# A nanobody against a Bacillaceae DUF1659 protein

The surface this nanobody covers on its target, a DUF1659 domain-containing protein from Bacillaceae, consists of one face of a helix together with neighbouring strand and loop residues. It mixes aliphatic and aromatic side chains with small hydroxyl groups and longer polar side chains.

Target sequence: MANLEHKHAVLKLYFEGEVTEDGKMRTKSKSYRNLRANVTADQLETVAVSLSSFSDSVYIGAEKIETMQVI

Starting nanobody (VHH) sequence: EVQLVESGGGLVQPGGSLRLSCAASGGTLSDDIMGWFRQAPGKEREFVAAIDLSSGSTAYADSVKGRFTISADNSKNTAYLQMNSLKPEDTAVYYCAKISLTAPPDWGQGTLVTVSS

In silico complex, binder last:
Amino acid sequence: MANLEHKHAVLKLYFEGEVTEDGKMRTKSKSYRNLRANVTADQLETVAVSLSSFSDSVYIGAEKIETMQVI
Amino acid sequence: EVQLVESGGGLVQPGGSLRLSCAASGGTLSDDIMGWFRQAPGKEREFVAAIDLSSGSTAYADSVKGRFTISADNSKNTAYLQMNSLKPEDTAVYYCAKISLTAPPDWGQGTLVTVSS
Repeated sequence: MANLEHKHAVLKLYFEGEVTEDGKMRTKSKSYRNLRANVTADQLETVAVSLSSFSDSVYIGAEKIETMQVI
Repeated sequence: EVQLVESGGGLVQPGGSLRLSCAASGGTLSDDIMGWFRQAPGKEREFVAAIDLSSGSTAYADSVKGRFTISADNSKNTAYLQMNSLKPEDTAVYYCAKISLTAPPDWGQGTLVTVSS
């Protein structure tokens, strides 16, 4: 019987970056490893907002990137 | 698990000041991020301020910059929010939170701040 098991997760925050010479906006990101399994959306938003607040850059969003292992 | 208790809320006139406290028990706050959030009736909870206890860095929502100051006293296991130049739109229940990637956030019960003439 196969299962998906949590292996690790990363919280990735995205910010507005530099404007290039051709006028396009780049994005930049910060990644925080060791995000626990089973984080609810509300908990994740709370963590993301809190962490993003320390950046001088304009916060635009966050992603959870979860790696699962088939066992 | 850390237990958080807010205090210092009350009724104040516009332009007034209040200092909120967030006392922690059942654990230490070292290396944590402490945040203040607020929720007005009928609105979603919103970020107000945060302090990174490992570095002392602070951050604020644009709506409160220059008026509110977050601080902490690690020896008393307590975070503070000094609120100056209060406006009616600051009326809300204020919550403190302990923020971690490895554990669920711990929340206080909230303290009501009412700014009204």

Residues are numbered sequentially along each chain, not by an antibody scheme. In the starting design, the binder's Ile33 in CDR1 and Ala50, Asp52, Ser57 and Ala59 in CDR2 gather around target Phe54 at the end of the helix. Framework residues Phe37 and Trp107 rest on target Thr46, while framework Phe47 covers target Val49 and Ser53. CDR3 runs from the helix to the target's Leu11, Tyr32 and Arg36.

All structures and binding effects here are computed, and experiments might show something different. Each variant is built on and compared with the working design, the best one found up to that point.

## 1. Ser57Arg

The Ser57Arg variant is predicted to bind the target better and becomes the working design. Serine at this CDR2 position already lies against target Phe54. Arginine keeps that contact and adds a hydrogen bond to the Phe54 backbone. Its long, flexible side chain plausibly fits the end of the helix well, although this comparison cannot separate the value of shape from that of the hydrogen bond.

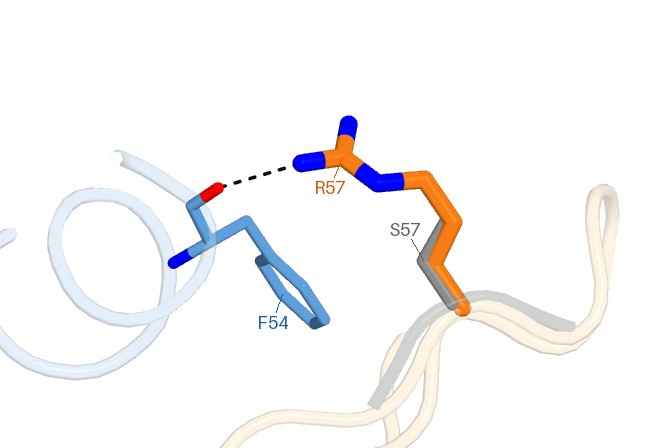
Ser57Arg beside target Phe54, with the old side chain in gray, the new one in orange and the target residue in blue. In every panel, a dashed line is a polar contact in that particular model; the text counts only contacts that most of the models share.

## 2. Pro104Leu

As a result of Pro104Leu, predicted affinity falls, so proline stays. This CDR3 proline lies against Arg36 in a target loop, whereas leucine meets target Val39 and Gln43. A salt bridge also appears between binder Arg45 and target Asp42. The new contacts apparently fail to repay the loss of the Arg36 contact, or of the restraint that the proline ring places on CDR3.

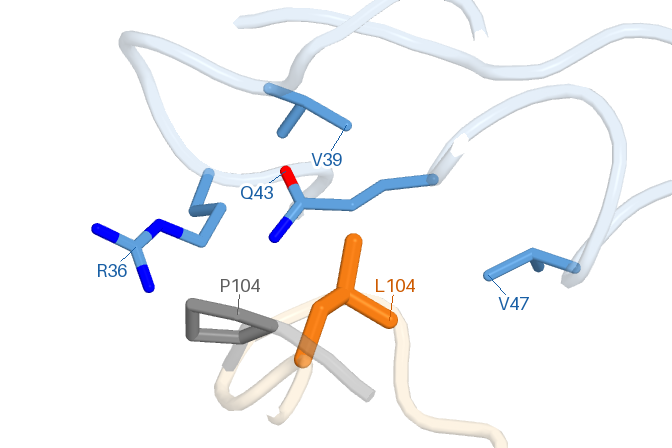
Pro104Leu with target Arg36, Val39, Gln43 and Val47.

## 3. Arg57Tyr

The Arg57Tyr variant shows poorer predicted binding and is set aside. Tyrosine still rests on target Phe54, but the hydrogen bond to its backbone is gone. Aromatic rings often pair well, yet a broad, rigid ring may adapt to this site less readily than the arginine chain does.

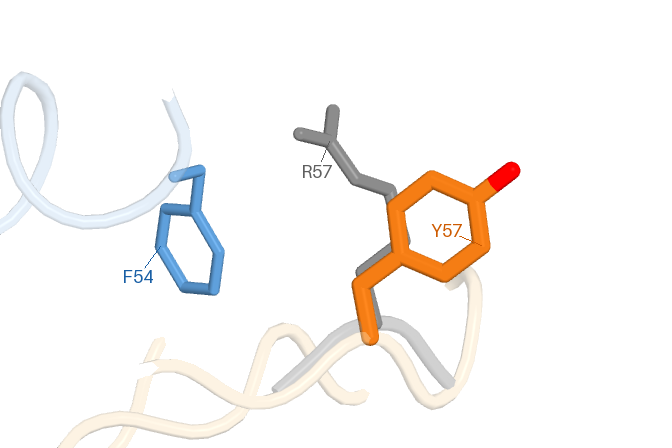
Arg57Tyr next to target Phe54.

## 4. Thr102Val

The computed effect of Thr102Val on binding, judged against the working design, is a reduction. Threonine in CDR3 sits against Asn34 of the target loop, while valine only grazes Asn34 and Arg36. The two side chains are similar in shape, which suggests that a hydroxyl suits this polar stretch better than a methyl group. Threonine is retained.

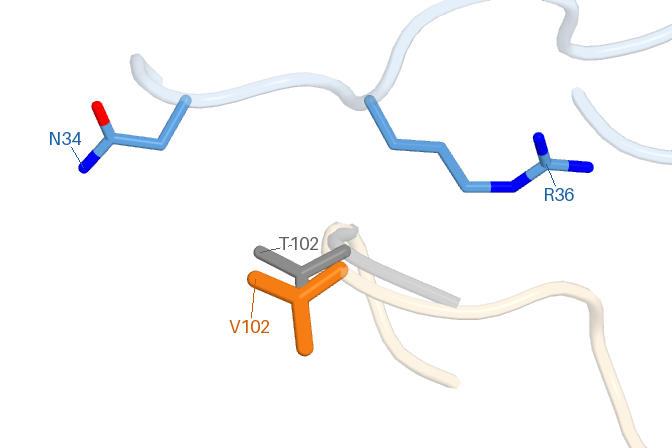
Thr102Val with target Asn34 and Arg36.

## 5. Ala103Leu

The Ala103Leu variant is dropped, as it is predicted to bind worse. Both side chains at this CDR3 position make only glancing contact with target Arg36, so the added hydrophobic bulk finds little to cover. Elsewhere, binder Leu101 gains contact with target Val47. These contacts do not explain the decline.

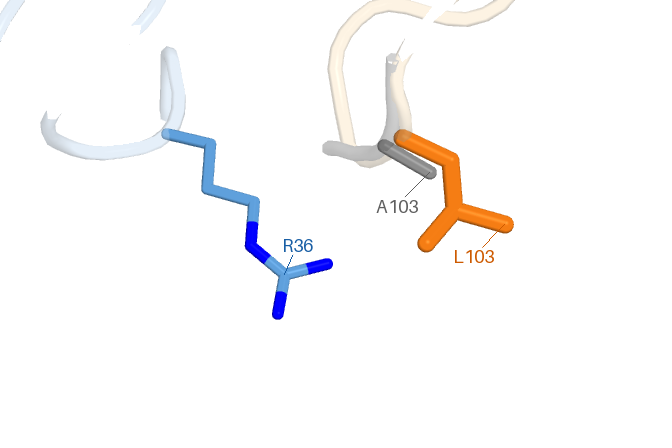
Ala103Leu near target Arg36.

## 6. Ser100Leu

With Ser100Leu, predicted affinity drops sharply, and serine is kept. Neither residue does more than brush target Val47, but other parts of CDR3 shift: Pro104 gains contact with target Val39, and Pro105 loses target Gln43. The cost may therefore be indirect, with a bulky residue disturbing a loop shape that the small, polar serine allows.

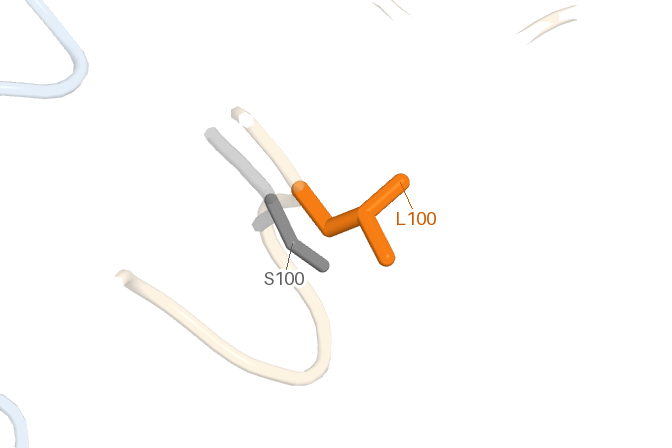
Ser100Leu, with no target residue near enough to be shown.

## 7. Leu101Val

The Leu101Val variant shows weaker modelled binding and is not carried forward. This CDR3 leucine reaches the target's strand residues Leu11 and Tyr32, while its backbone hydrogen-bonds to the backbone of target Arg36. Valine preserves that bond and the Tyr32 contact, but meets target Leu35 in place of Leu11. Being shorter and branched closer to the backbone, it probably fills this hydrophobic site less completely.

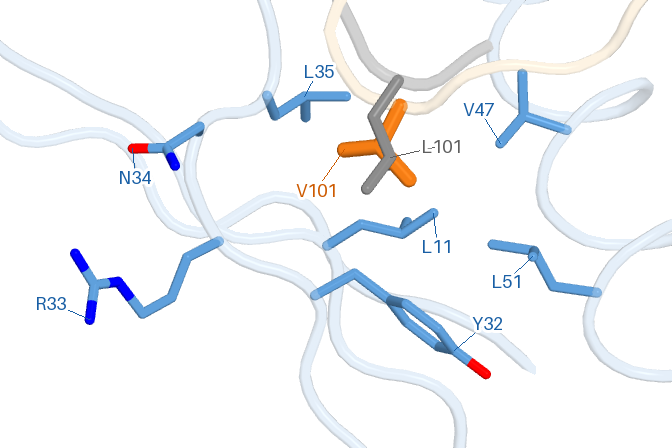
Leu101Val among target residues including Leu11, Tyr32 and Leu35.

## 8. Leu101Phe

Against the working design, the predicted effect of Leu101Phe is a large reduction in binding. Phenylalanine keeps target Tyr32 but loses both Leu11 and the backbone hydrogen bond to Arg36. Binder Pro104 also comes away from Arg36. The ring seems too bulky to sit as leucine does, and may lift this part of CDR3 off the target loop. Leucine stays.

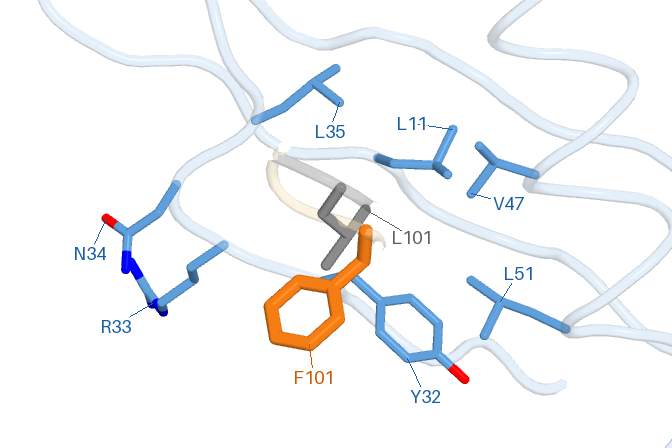
Leu101Phe among target residues including Leu11, Tyr32 and Val47.

## 9. Arg57Ile

The Arg57Ile variant is expected to bind worse and is discarded. Like tyrosine, isoleucine maintains contact with target Phe54 without bonding to its backbone. Hydrophobic contact alone does not appear sufficient, and a short, branched side chain may lack the reach and freedom of arginine.

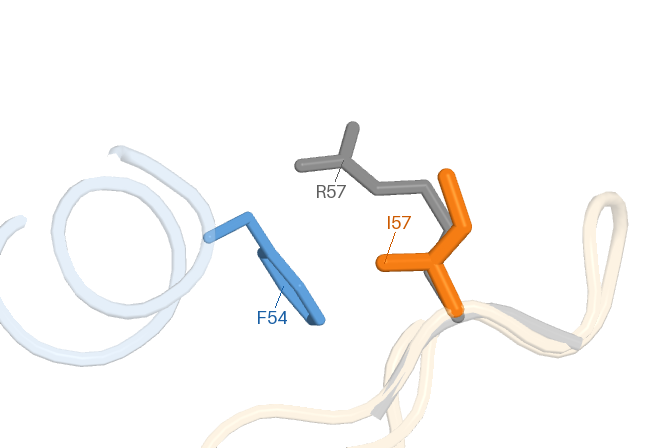
Arg57Ile beside target Phe54.

## 10. Pro104Gln

As a result of Pro104Gln, much predicted affinity is lost, and proline again remains. Glutamine only skims target Arg36 and Gln43, where proline lies closely against Arg36. Both replacements at this position give up that packing and the rigid ring. Glutamine may fare worse than leucine because it finds no substantial contact in exchange.

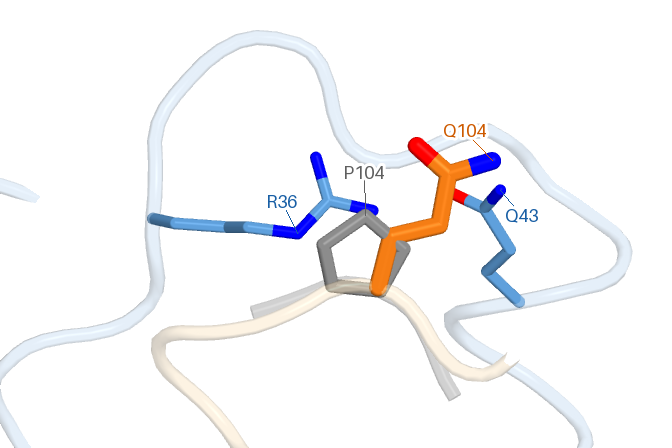
Pro104Gln with target Arg36 and Gln43.

## 11. Ala59Gly

The Ala59Gly variant shows better predicted binding, and the substitution joins Ser57Arg in the working design. Alanine in CDR2 presses on target Ser53 and Phe54, which glycine scarcely reaches. At the same time, binder Phe47 and Ala50 both gain contact with target Ser50. Removing the methyl group plausibly lets the helix settle closer to the binder, though the backbone freedom of glycine could also contribute. A residue can thus give up contacts of its own while the surrounding fit improves.

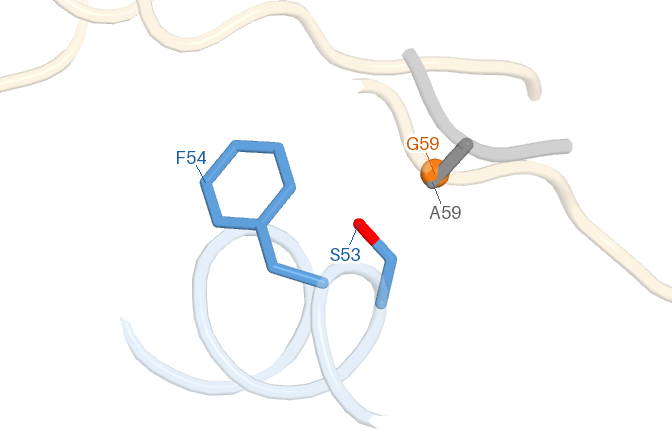
Ala59Gly opposite target Ser53 and Phe54.

## 12. Leu101Gln

The effect of Leu101Gln, judged against the new working design, is a reduction in predicted binding. Leucine here contacts target Leu11, Tyr32, Leu35 and Val47. Glutamine meets only Tyr32 and Leu51 and loses the backbone hydrogen bond to Arg36.

CDR3 rearranges around it: Thr102 takes over the backbone bond, Ala103 settles against target Arg36, and Pro104 moves from Arg36 to target Val39. Binder Ala50 also loses target Ser50. A polar amide is probably a poor match for this largely nonpolar site, and leucine is retained.

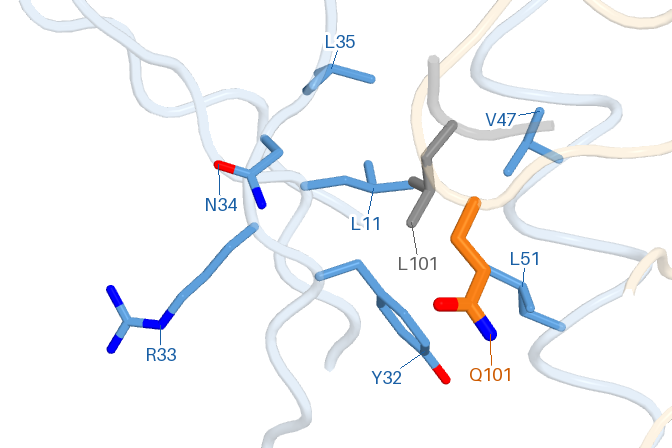
Leu101Gln among target residues including Leu11, Tyr32, Leu35, Val47 and Leu51.

## 13. Ile99Val

The Ile99Val variant brings no clear gain or loss in predicted binding, so isoleucine stays. This CDR3 residue lies across Thr46, Val47 and Ser50 of the target helix. Valine gives up only Ser50, and binder Arg57 comes near the like charge of target Lys30. The remaining contact with Thr46 and Val47 appears to be enough at this position.

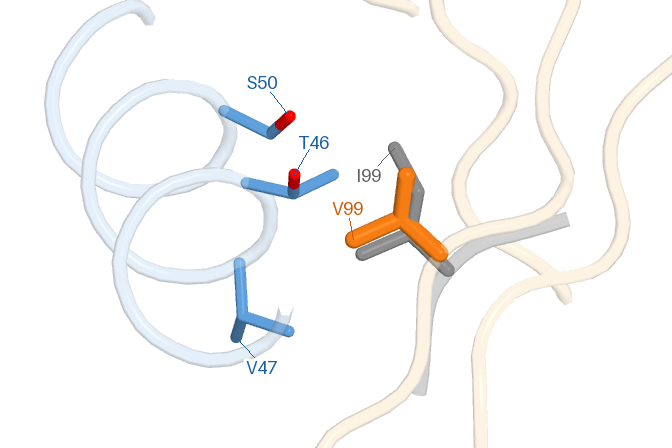
Ile99Val against target Thr46, Val47 and Ser50.

## 14. Gly59Leu

With Gly59Leu, computed affinity falls steeply, and glycine is kept. Glycine makes only faint contact with target Ser53 and Phe54. The leucine variant cannot be placed reliably on the target, so its contacts are unknown. Crowding against the helix is a reasonable inference, consistent with the preference for glycine over alanine.

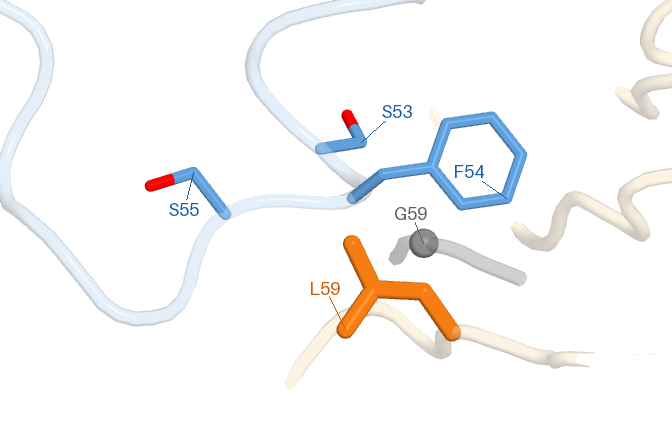
Gly59Leu with target Ser53, Phe54 and Ser55.

## 15. Arg57Met

The Arg57Met variant shows essentially unchanged predicted binding, and arginine remains. Methionine lies against target Phe54 without the backbone hydrogen bond, so neither that bond nor a positive charge seems essential. What methionine shares with arginine, and serine, tyrosine and isoleucine lack, is a long, flexible chain. That shape is the likeliest explanation for the preferences here.

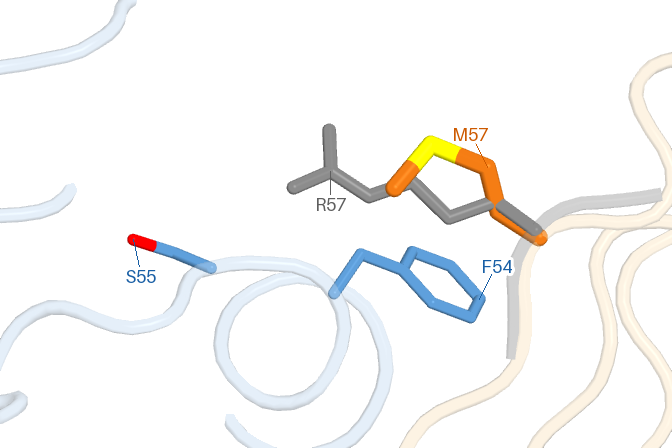
Arg57Met beside target Phe54 and Ser55.

## 16. Thr58Pro

The modelled effect of Thr58Pro on binding is about neutral, and it is not adopted. Either residue at this CDR2 position sits at the fringe of target Ser53 and Phe54. Binder Arg57 gains a salt bridge to target Asp56, while binder Ile99 loses target Ser50. These changes may offset each other, or each may matter little.

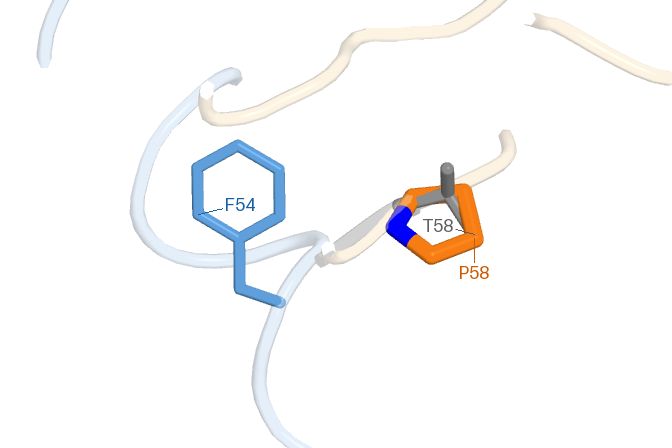
Thr58Pro near target Phe54.

## 17. Pro105Leu

The Pro105Leu variant is predicted to bind about as well as the working design, which stays unchanged. Proline in CDR3 contacts Gln43 on the target helix, and leucine extends that contact to Thr46. Meanwhile binder Ile33 loses target Leu51. The proline ring seems less important here than at position 104, and the extra reach of leucine brings no evident net benefit.

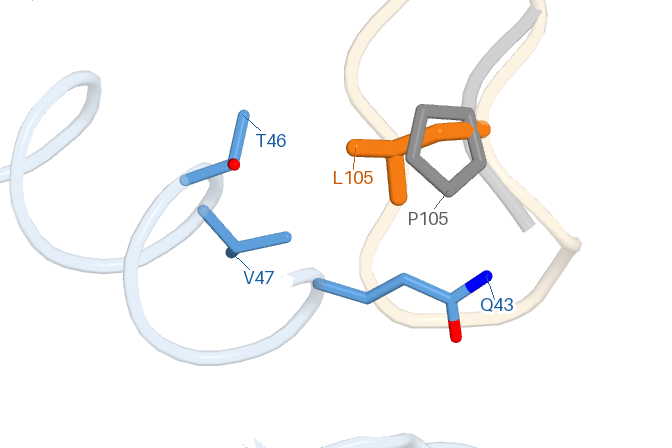
Pro105Leu with target Gln43, Thr46 and Val47.

## The final design

The best design overall carries Ser57Arg and Ala59Gly, both in CDR2. It is predicted to bind far better than the starting nanobody, and its interface is modelled with moderate confidence.

Final sequence: EVQLVESGGGLVQPGGSLRLSCAASGGTLSDDIMGWFRQAPGKEREFVAAIDLSSGRTGYADSVKGRFTISADNSKNTAYLQMNSLKPEDTAVYYCAKISLTAPPDWGQGTLVTVSS

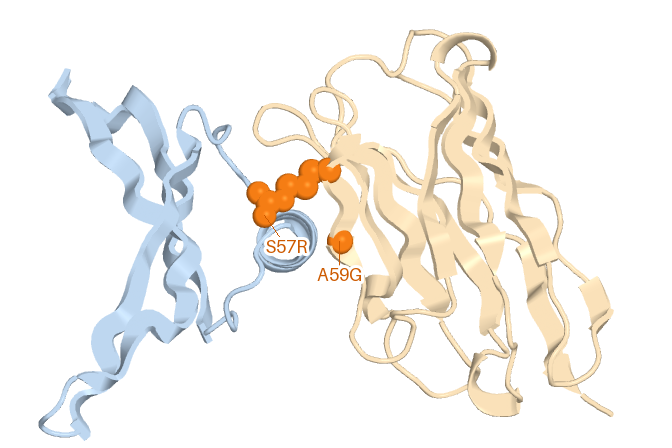
The whole final complex, with the target in pale blue, the binder in pale orange and the Ser57Arg and Ala59Gly substitutions as orange spheres.

## What this target wants from a binder

At the end of the target helix, the predictions favor a long, flexible side chain at binder position 57, either arginine or methionine, lying against target Phe54. They favor glycine at position 59, where the helix seems to need room. Binder Ile33, Phe37, Phe47, Ala50, Asp52 and Trp107 also cover the helix, although their preferences are untested. Position 99 accepts isoleucine or valine, position 58 threonine or proline, and position 105 proline or leucine.

Between the target's strands and helix, the predictions favor leucine at binder position 101, which reaches target Leu11 and Tyr32 while pairing its backbone with that of Arg36. Around it, they favor small residues at 100 and 103, threonine at 102 against target Asn34, and proline at 104 against target Arg36.

The largest predicted penalties come from leucine at 59 or 100, phenylalanine at 101 and glutamine at 104. Also disfavored are tyrosine or isoleucine at 57, a shorter or polar side chain at 101, and more hydrophobic replacements at 102 to 104. On this surface, the predictions reward a close match of shape over added hydrophobic bulk.